Nanobody design against an Mtc1 family protein

This site on an Mtc1 family protein asks a binder to cover aliphatic and aromatic side chains while also accommodating a glutamate, serines and the backbone of a loop. Burying nonpolar surface is generally favorable, but polar groups that lose their water need new partners.

Target sequence: MATWTWRFEKSDGAETEPAVEPEEFTTQGDAESWLGEYWKPLLAGGAEQVRLFEDATEIYGPMSLKAAEEA

Starting nanobody (VHH): EVQLLESGGGLVQPGGSLRLSCAASGFTSSFYAESWVRQAPGKGPEWVSGINTIIGATYYADSVKGRFTISRDNSKNTLYLQMNSLRAEDTAVYYCARSKPGYDYESPDADYRGQGTLVTVSS

Computed backbone of the complex, before any changes:
């Protein structure tokens, strides 16, 4: 059973502590639903981009939380 | 088997409007980077618009900003493109496309693409 997690970053890729308590998920869809729920407070709290991991393997990223403002 | 099926194309006069639909079926993930890409006769593919289905952000090529609106009906798993103030240069086959959510939404390349629907803007 894989564990799905997000890594929270500033735009330069530096890891940052999220303003919303991070969680571990058992499915990719649950991780993505969580991000859809909390991305606004995460952005307001200083996280600017995220990466998705399945265990230690990066699945995708960086995905900018600021992208809605930059098109 | 996954499918993307475009509809709503047709012949319109300059200044007219059309609404394109893209019905998705067979997909198992809830979230994708979803987009519209068009290809005019004799030209390469051109990205038109995209939506990030996790955060709901919408994106438009400069050539269509203010005229086209992308939207999605999650209950029907259907992507839309409302095209207003159409011009002759909008004539193309329009494809809907899906990629992983972190994918570059401005790329005309995609993991999945439909067969396309033809839009012809001519007087």
């Amino acid at each position: 059973m894989a564990t799905w997690t997000w890594r929270f970053e500033k735009s330069d890729g530096a890891e940052t502590e999220p303003a919303v308590e991070p969680e571990e998920f058992t499915t990719q869809g649950d991780a993505e639903s969580w991000l859809g729920e909390y991305w606004k407070p995460l952005l307001a709290g200083g996280a600017e981009q995220v990466r998705l991991f399945e265990d230690a393997t990066e699945i995708y990223g960086p995905m900018s939380l600021k992208a809605a403002e930059e098109a | 088997e996954v499918q993307l099926l475009e509809s709503g194309g047709g012949l319109v006069q300059p200044g007219g409007s059309l609404r394109l639909s893209c019905a998705a079926s067979g997909f198992t993930s809830s979230f994708y980077a979803e987009s519209w890409v068009r290809q005019a006769p004799g030209k390469g593919p051109e990205w038109v618009s995209g939506i990030n289905t996790i955060i709901g952000a919408t994106y438009y090529a400069d050539s269509v900003k203010g005229r086209f609106t992308i939207s999605r009906d999650n209950s029907k798993n259907t992507l839309y493109l409302q095209m207003n103030s159409l011009r002759a240069e909008d004539t193309a086959v329009y494809y809907c496309a899906r990629s992983k959510p972190g994918y570059d939404y401005e790329s005309p390349d995609a993991d999945y693409r439909g067969q396309g629907t033809l839009v012809t803007v001519s007087s």

Residues are numbered sequentially along each chain, not by an antibody scheme. At the start, the binder's CDR1 lays F31 against target E32 and S33. In CDR2, I54 meets target E32, L35 and M63, I55 rests on target W39, and A57 and Y59 touch target A68 and A67, respectively. CDR3 places P101 against Y60 on a target strand.

All structures and outcomes here are computed, and statements about binding describe predicted interface quality with no experiment behind them. Each trial alters the parent sequence, meaning the best design so far, and is compared with it. Changes are carried forward only when they come out ahead.

Trial 1. A57→V in CDR2 underperforms in silico. Alanine touches only target A68, whereas valine also reaches W39 and A67. The wider contact brings no benefit, perhaps because a branched side chain is awkward to fit so close to the target's helices.

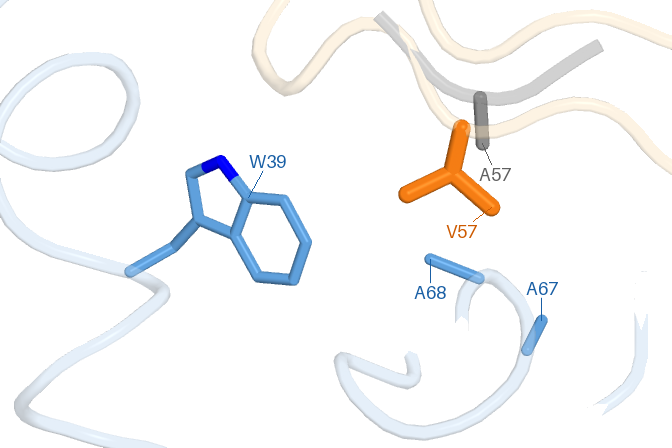
Binder A57→V beside target W39, A67 and A68, with the old side chain in gray, the new one in orange and target residues in blue. Here and below, any dashes link polar atoms that lie close in one sampled model; the description keeps to bonds found in a majority of the models.

Trial 2. With I54→L in CDR2 and Y105→P in CDR3, predicted affinity decreases sharply. In the parent sequence, I54 lies against target E32, L35 and M63, while Y105 has no lasting contact. The variant cannot be placed reliably on the target. Leucine could spoil the fit and proline could distort CDR3, but this trial does not separate the two.

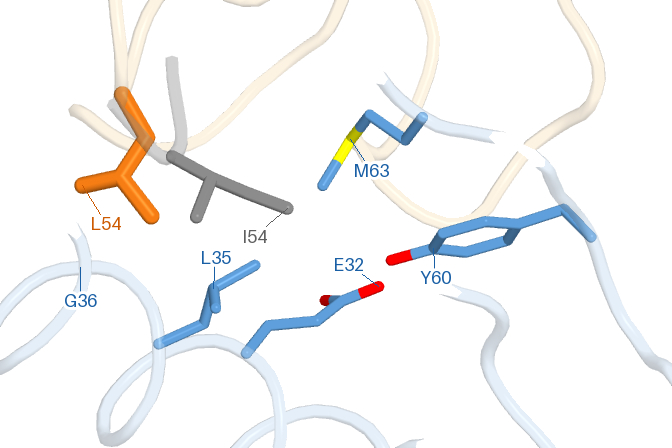
Binder I54→L with target E32, L35, G36, Y60 and M63.

Trial 3. N52→Y in CDR2 comes out far behind in the prediction. Asparagine only grazes target M63, and with tyrosine no dependable binding arrangement emerges. So light a contact does not explain the loss, though asparagine may help shape its own loop.

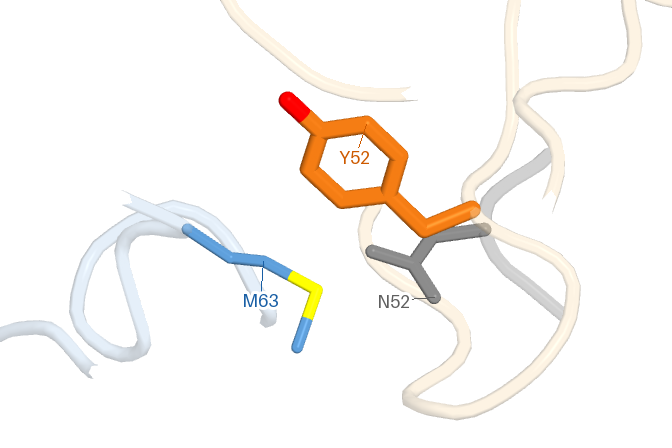
Binder N52→Y beside target M63.

Trial 4. N52→V in CDR2 is paired with G102→V in CDR3, and computed binding goes down steeply. The original residues make only glancing contact, N52 with target M63 and G102 with target Y60, P62 and M63. The variant's placement is uncertain. Either valine might strain its loop, since branching near the backbone limits conformation.

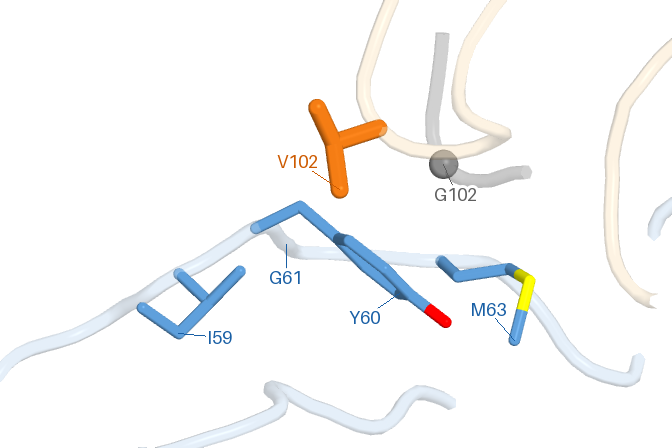
Binder G102→V, overlaid on the parent sequence's pose, with target I59, Y60, G61 and M63.

Trial 5. Predicted affinity decreases with E106→R in CDR3. Neither side chain holds a contact with the target, although binder Y59 gains a hydrogen bond to the backbone of target A67. The contacts do not account for the decline, which may be an indirect effect of reversing the charge.

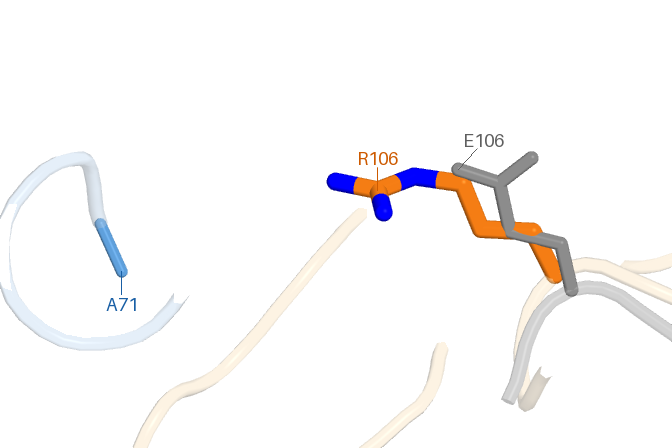
Binder E106→R with target A71.

Trial 6. A57→T in CDR2 comes out behind in the prediction. Alanine sits against target A68, while the threonine variant has no trustworthy pose. Threonine and valine both branch at the beta carbon, so their shared result suggests that this position has little room.

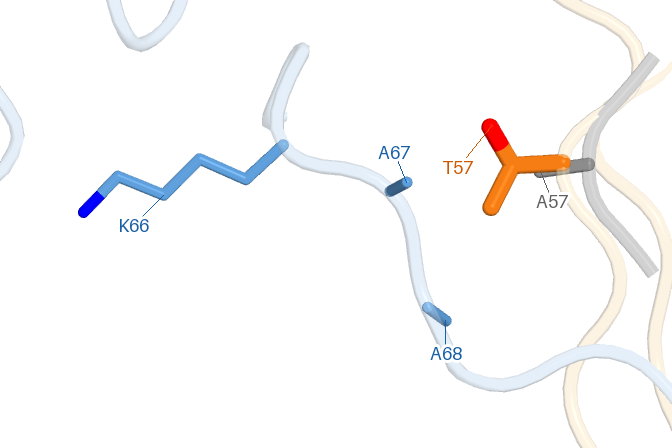
Binder A57→T with target K66, A67 and A68.

Trial 7. After Y59→W in CDR2, computed binding goes down. Tryptophan leans on target A67 just as tyrosine does. The larger ring finds no additional partner, and the contacts leave the reason for the loss open.

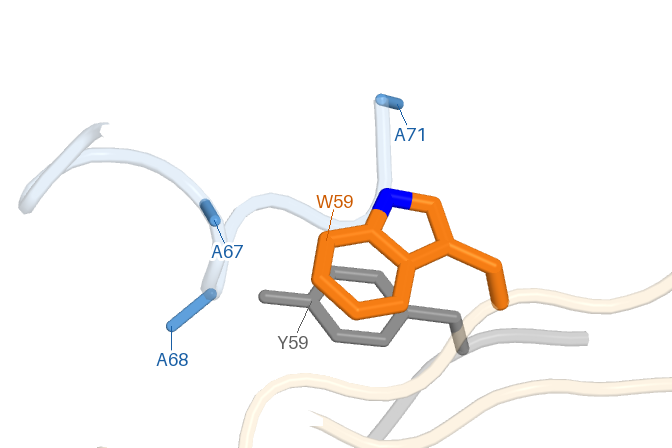
Binder Y59→W with target A67, A68 and A71.

Trial 8. G102→Y in CDR3 underperforms the parent sequence in silico. Where glycine brushes target Y60, P62 and M63, tyrosine presses against Y60 and G61. A side chain can evidently reach the target from here, but an aromatic ring seems a poor match for this junction of strand and loop.

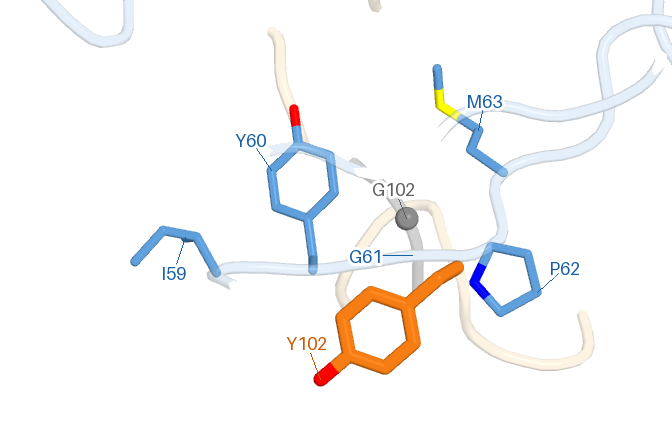
Binder G102→Y with target I59, Y60, G61, P62 and M63.

Trial 9. With G102→D in CDR3, predicted affinity increases greatly. In place of glycine's faint contacts, aspartate fits against target Y60, G61 and M63 and forms a hydrogen bond to the G61 backbone. Binder K100 also gains contact with target Y60, while binder I54 loses target M63. A carboxylate on a short side chain is well suited to accept a bond from a backbone NH, which may explain its advantage over tyrosine. D102 becomes part of the parent sequence.

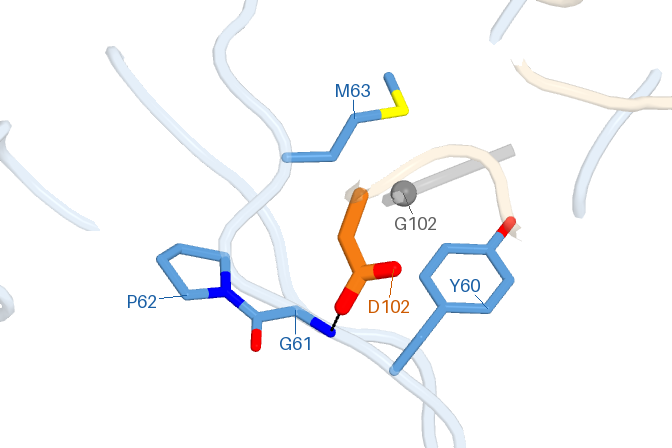
Binder G102→D with target Y60, G61, P62 and M63.

Trial 10. S30→K in CDR1 and I55→L in CDR2 together come out ahead in the prediction. In the parent sequence, I55 touches target W39 and L65. Leucine keeps both, adds L35, M63 and A68, and bonds to W39 through a backbone hydrogen bond. Binder I54 regains target M63, and binder Y59 reaches target A71. K30 merely skims target S33, where serine had no stable contact. Leucine's fuller coverage of the nonpolar patch is the likelier cause, but neither change is tested alone. Both are carried forward.

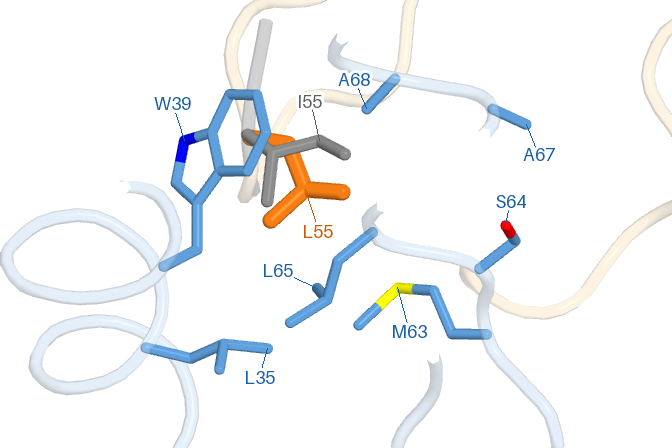
Binder I55→L with target L35, W39, M63, S64, L65, A67 and A68.

Trial 11. Combining F31→Y in CDR1 with I54→L in CDR2 sends computed binding far down. Tyrosine stays against target E32 but trades phenylalanine's packing on S33 for a hydrogen bond. Leucine retains target E32 and M63 and loses L35. The new polar bond accompanies a loss of packing at both positions, and either change could contribute.

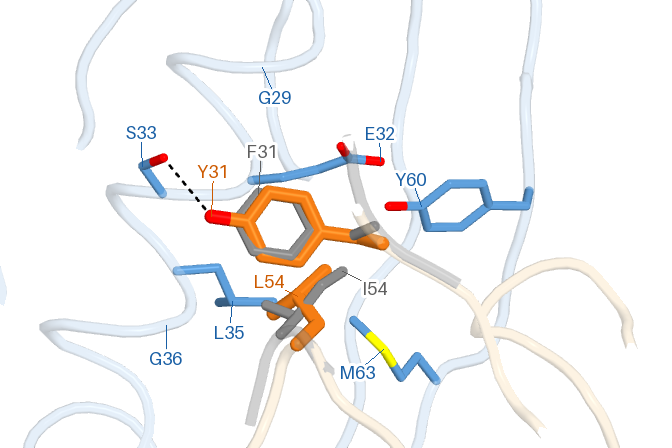
Binder I54→L and F31→Y with target G29, E32, S33, L35, G36, Y60 and M63.

Trial 12. I54→L alone underperforms heavily in silico. Contact with target L35 again disappears, and the effect spreads across the CDRs: binder F31 loses target S33, binder L55 loses target L65, and binder D102 loses target Y60. Leucine and isoleucine are isomers, so the position of the branch appears to matter for seating the interface. This change could be enough to explain trials 2 and 11, although that does not show its partners there to be harmless.

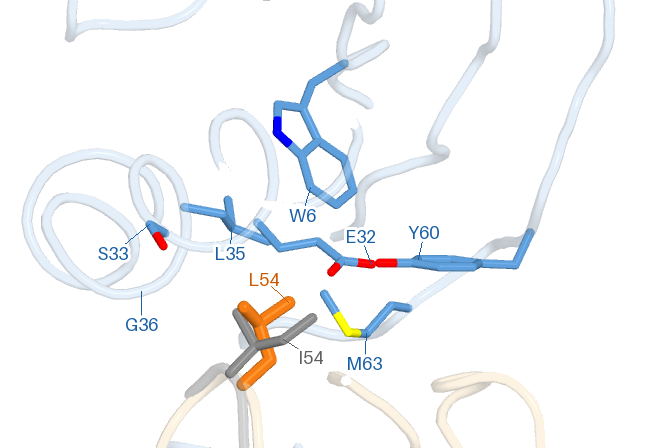
Binder I54→L with target W6, E32, S33, L35, G36, Y60 and M63.

Trial 13. When L55→A in CDR2 accompanies D102→N in CDR3, predicted affinity decreases greatly. The parent sequence uses L55 to cover the patch around target W39, and D102 to bond to target G61. No reliable complex is predicted for the variant. Alanine removes most of a nonpolar side chain and asparagine removes a charge, but their separate costs are unknown.

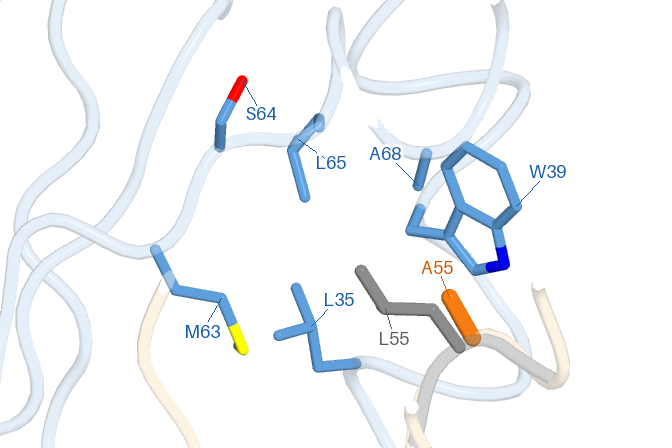
Binder L55→A, overlaid on the parent sequence's pose, with target L35, W39, M63, S64, L65 and A68.

Trial 14. N52→D and I54→V, both in CDR2, come out far behind in the prediction. Beforehand, N52 lightly touches target M63 and I54 spans target E32, L35 and M63. Afterward, the pose is too uncertain to read. Valine keeps the beta branch but is a carbon shorter, so lost reach is one possible cause, and the new charge near methionine is another.

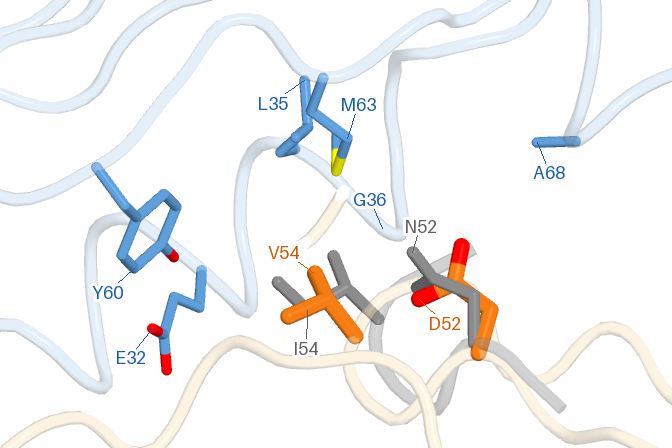
Binder I54→V and N52→D with target E32, L35, G36, Y60, M63 and A68.

Trial 15. With L55→R and T58→V in CDR2, computed binding goes down sharply. L55 lies among the target's nonpolar side chains, whereas T58 only just reaches target A71. The variant has no well-defined placement. Burying arginine's charge in leucine's place would plausibly be costly, though valine may share the responsibility.

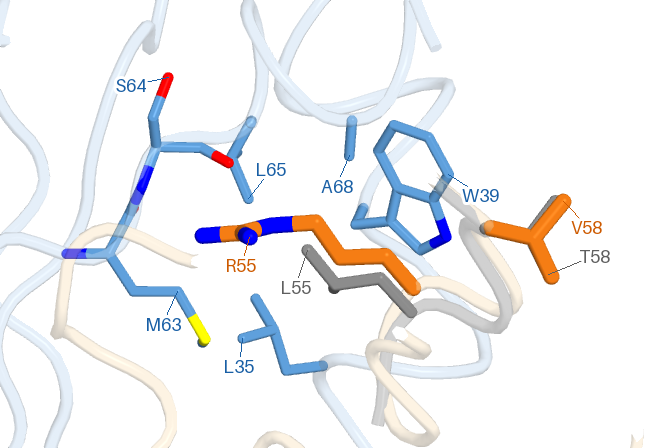
Binder L55→R and T58→V, overlaid on the parent sequence's pose, with target L35, W39, M63, S64, L65 and A68.

Trial 16. E106→R in CDR3, now made alongside the inherited K30, L55 and D102, underperforms in silico by a wide margin. As in trial 5, neither residue engages the target steadily. This time binder F31 loses target S33 and binder Y59 loses target A68. These losses in other loops suggest an indirect role for glutamate, but do not reveal its mechanism.

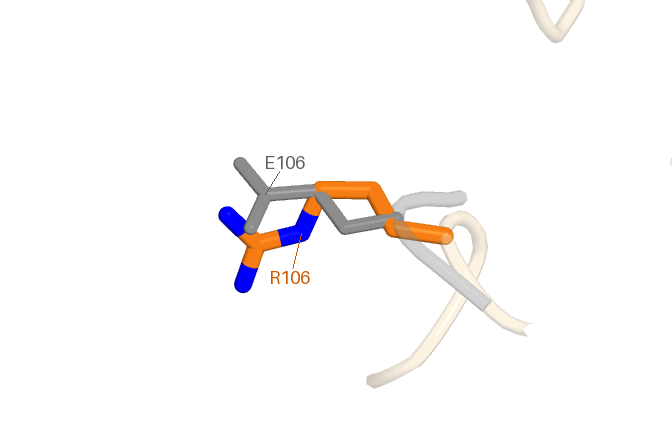
Binder E106→R, with no target residue near enough to be drawn.

Trial 17. K30→R in CDR1 is combined with S99→G in CDR3, and predicted affinity decreases steeply. Lysine only grazes target S33, while arginine, in a shifted pose, makes a backbone hydrogen bond to target Q28 and a salt bridge with target E54. Binder position 99 has no steady contact before or after. Binder Y32 gains target Y60 and M63, but binder F31 leaves target E32 and S33, and binder L55 loses its hydrogen bond to target W39. Whichever change drives the shift, the new interactions apparently do not repay those lost.

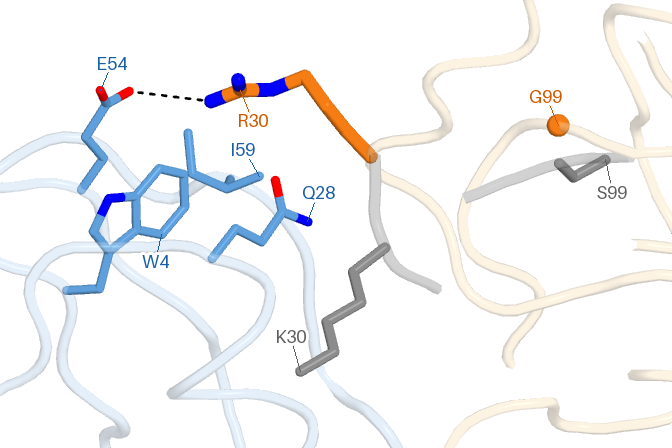
Binder K30→R and S99→G, with the earlier binder overlaid on the new pose, near target W4, Q28, E54 and I59.

Trial 18. I54→T and L55→I in CDR2 leave the design far behind in the prediction. In the parent sequence, both residues touch target L35 and M63, but the variant cannot be positioned with confidence. Isoleucine at 55 supported a pose in earlier designs, which casts suspicion on the smaller, polar threonine without isolating its effect.

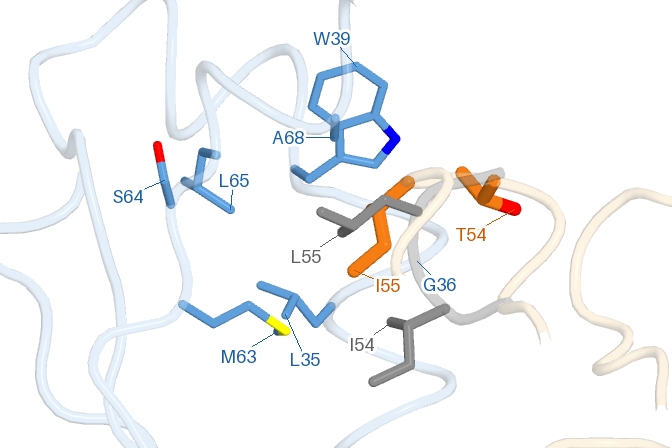
Binder L55→I and I54→T with target L35, G36, W39, M63, S64, L65 and A68.

The best design overall comes from trial 10 and carries S30→K, I55→L and G102→D. It far outperforms the starting nanobody in silico, and its interface is predicted with confidence.

Final sequence: EVQLLESGGGLVQPGGSLRLSCAASGFTSKFYAESWVRQAPGKGPEWVSGINTILGATYYADSVKGRFTISRDNSKNTLYLQMNSLRAEDTAVYYCARSKPDYDYESPDADYRGQGTLVTVSS

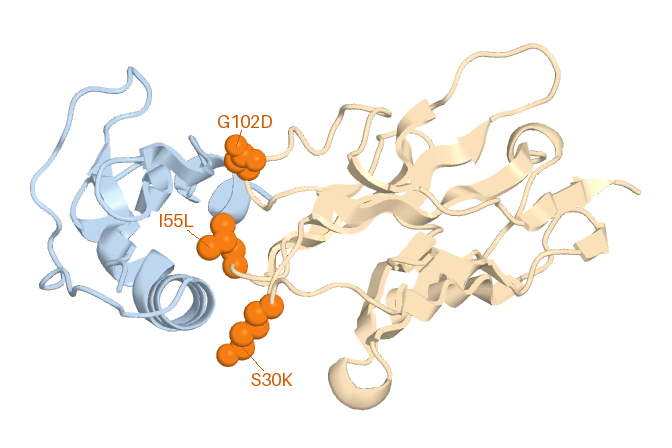
The whole final complex, with the target in pale blue, the binder in pale orange and the side chains that differ from the start as orange spheres.

The predictions favor a closely fitted nonpolar pair in CDR2. Binder position 54 prefers isoleucine against target E32, L35 and M63, where even leucine is costly. At binder position 55, leucine, introduced together with K30, covers target L35, W39, M63, L65 and A68. In CDR3, aspartate at 102 gives the clearest single gain, bonding to the backbone of target G61 while binder K100 and P101 rest on target Y60. Around this core, the favored binder keeps F31 against target E32 and S33, a small alanine at 57 against target A68, and tyrosine at 59 against target A68 and A71.

The predictions disfavor beta-branched residues at binder position 57, tryptophan at 59, tyrosine at 52 or 102, and arginine at 106. Shrinking or charging binder L55 also looks unfavorable, though that evidence comes from paired changes. They favor keeping binder N52 and E106 despite their scant contact with the target, and preserving the fit of the core over simply adding contacts.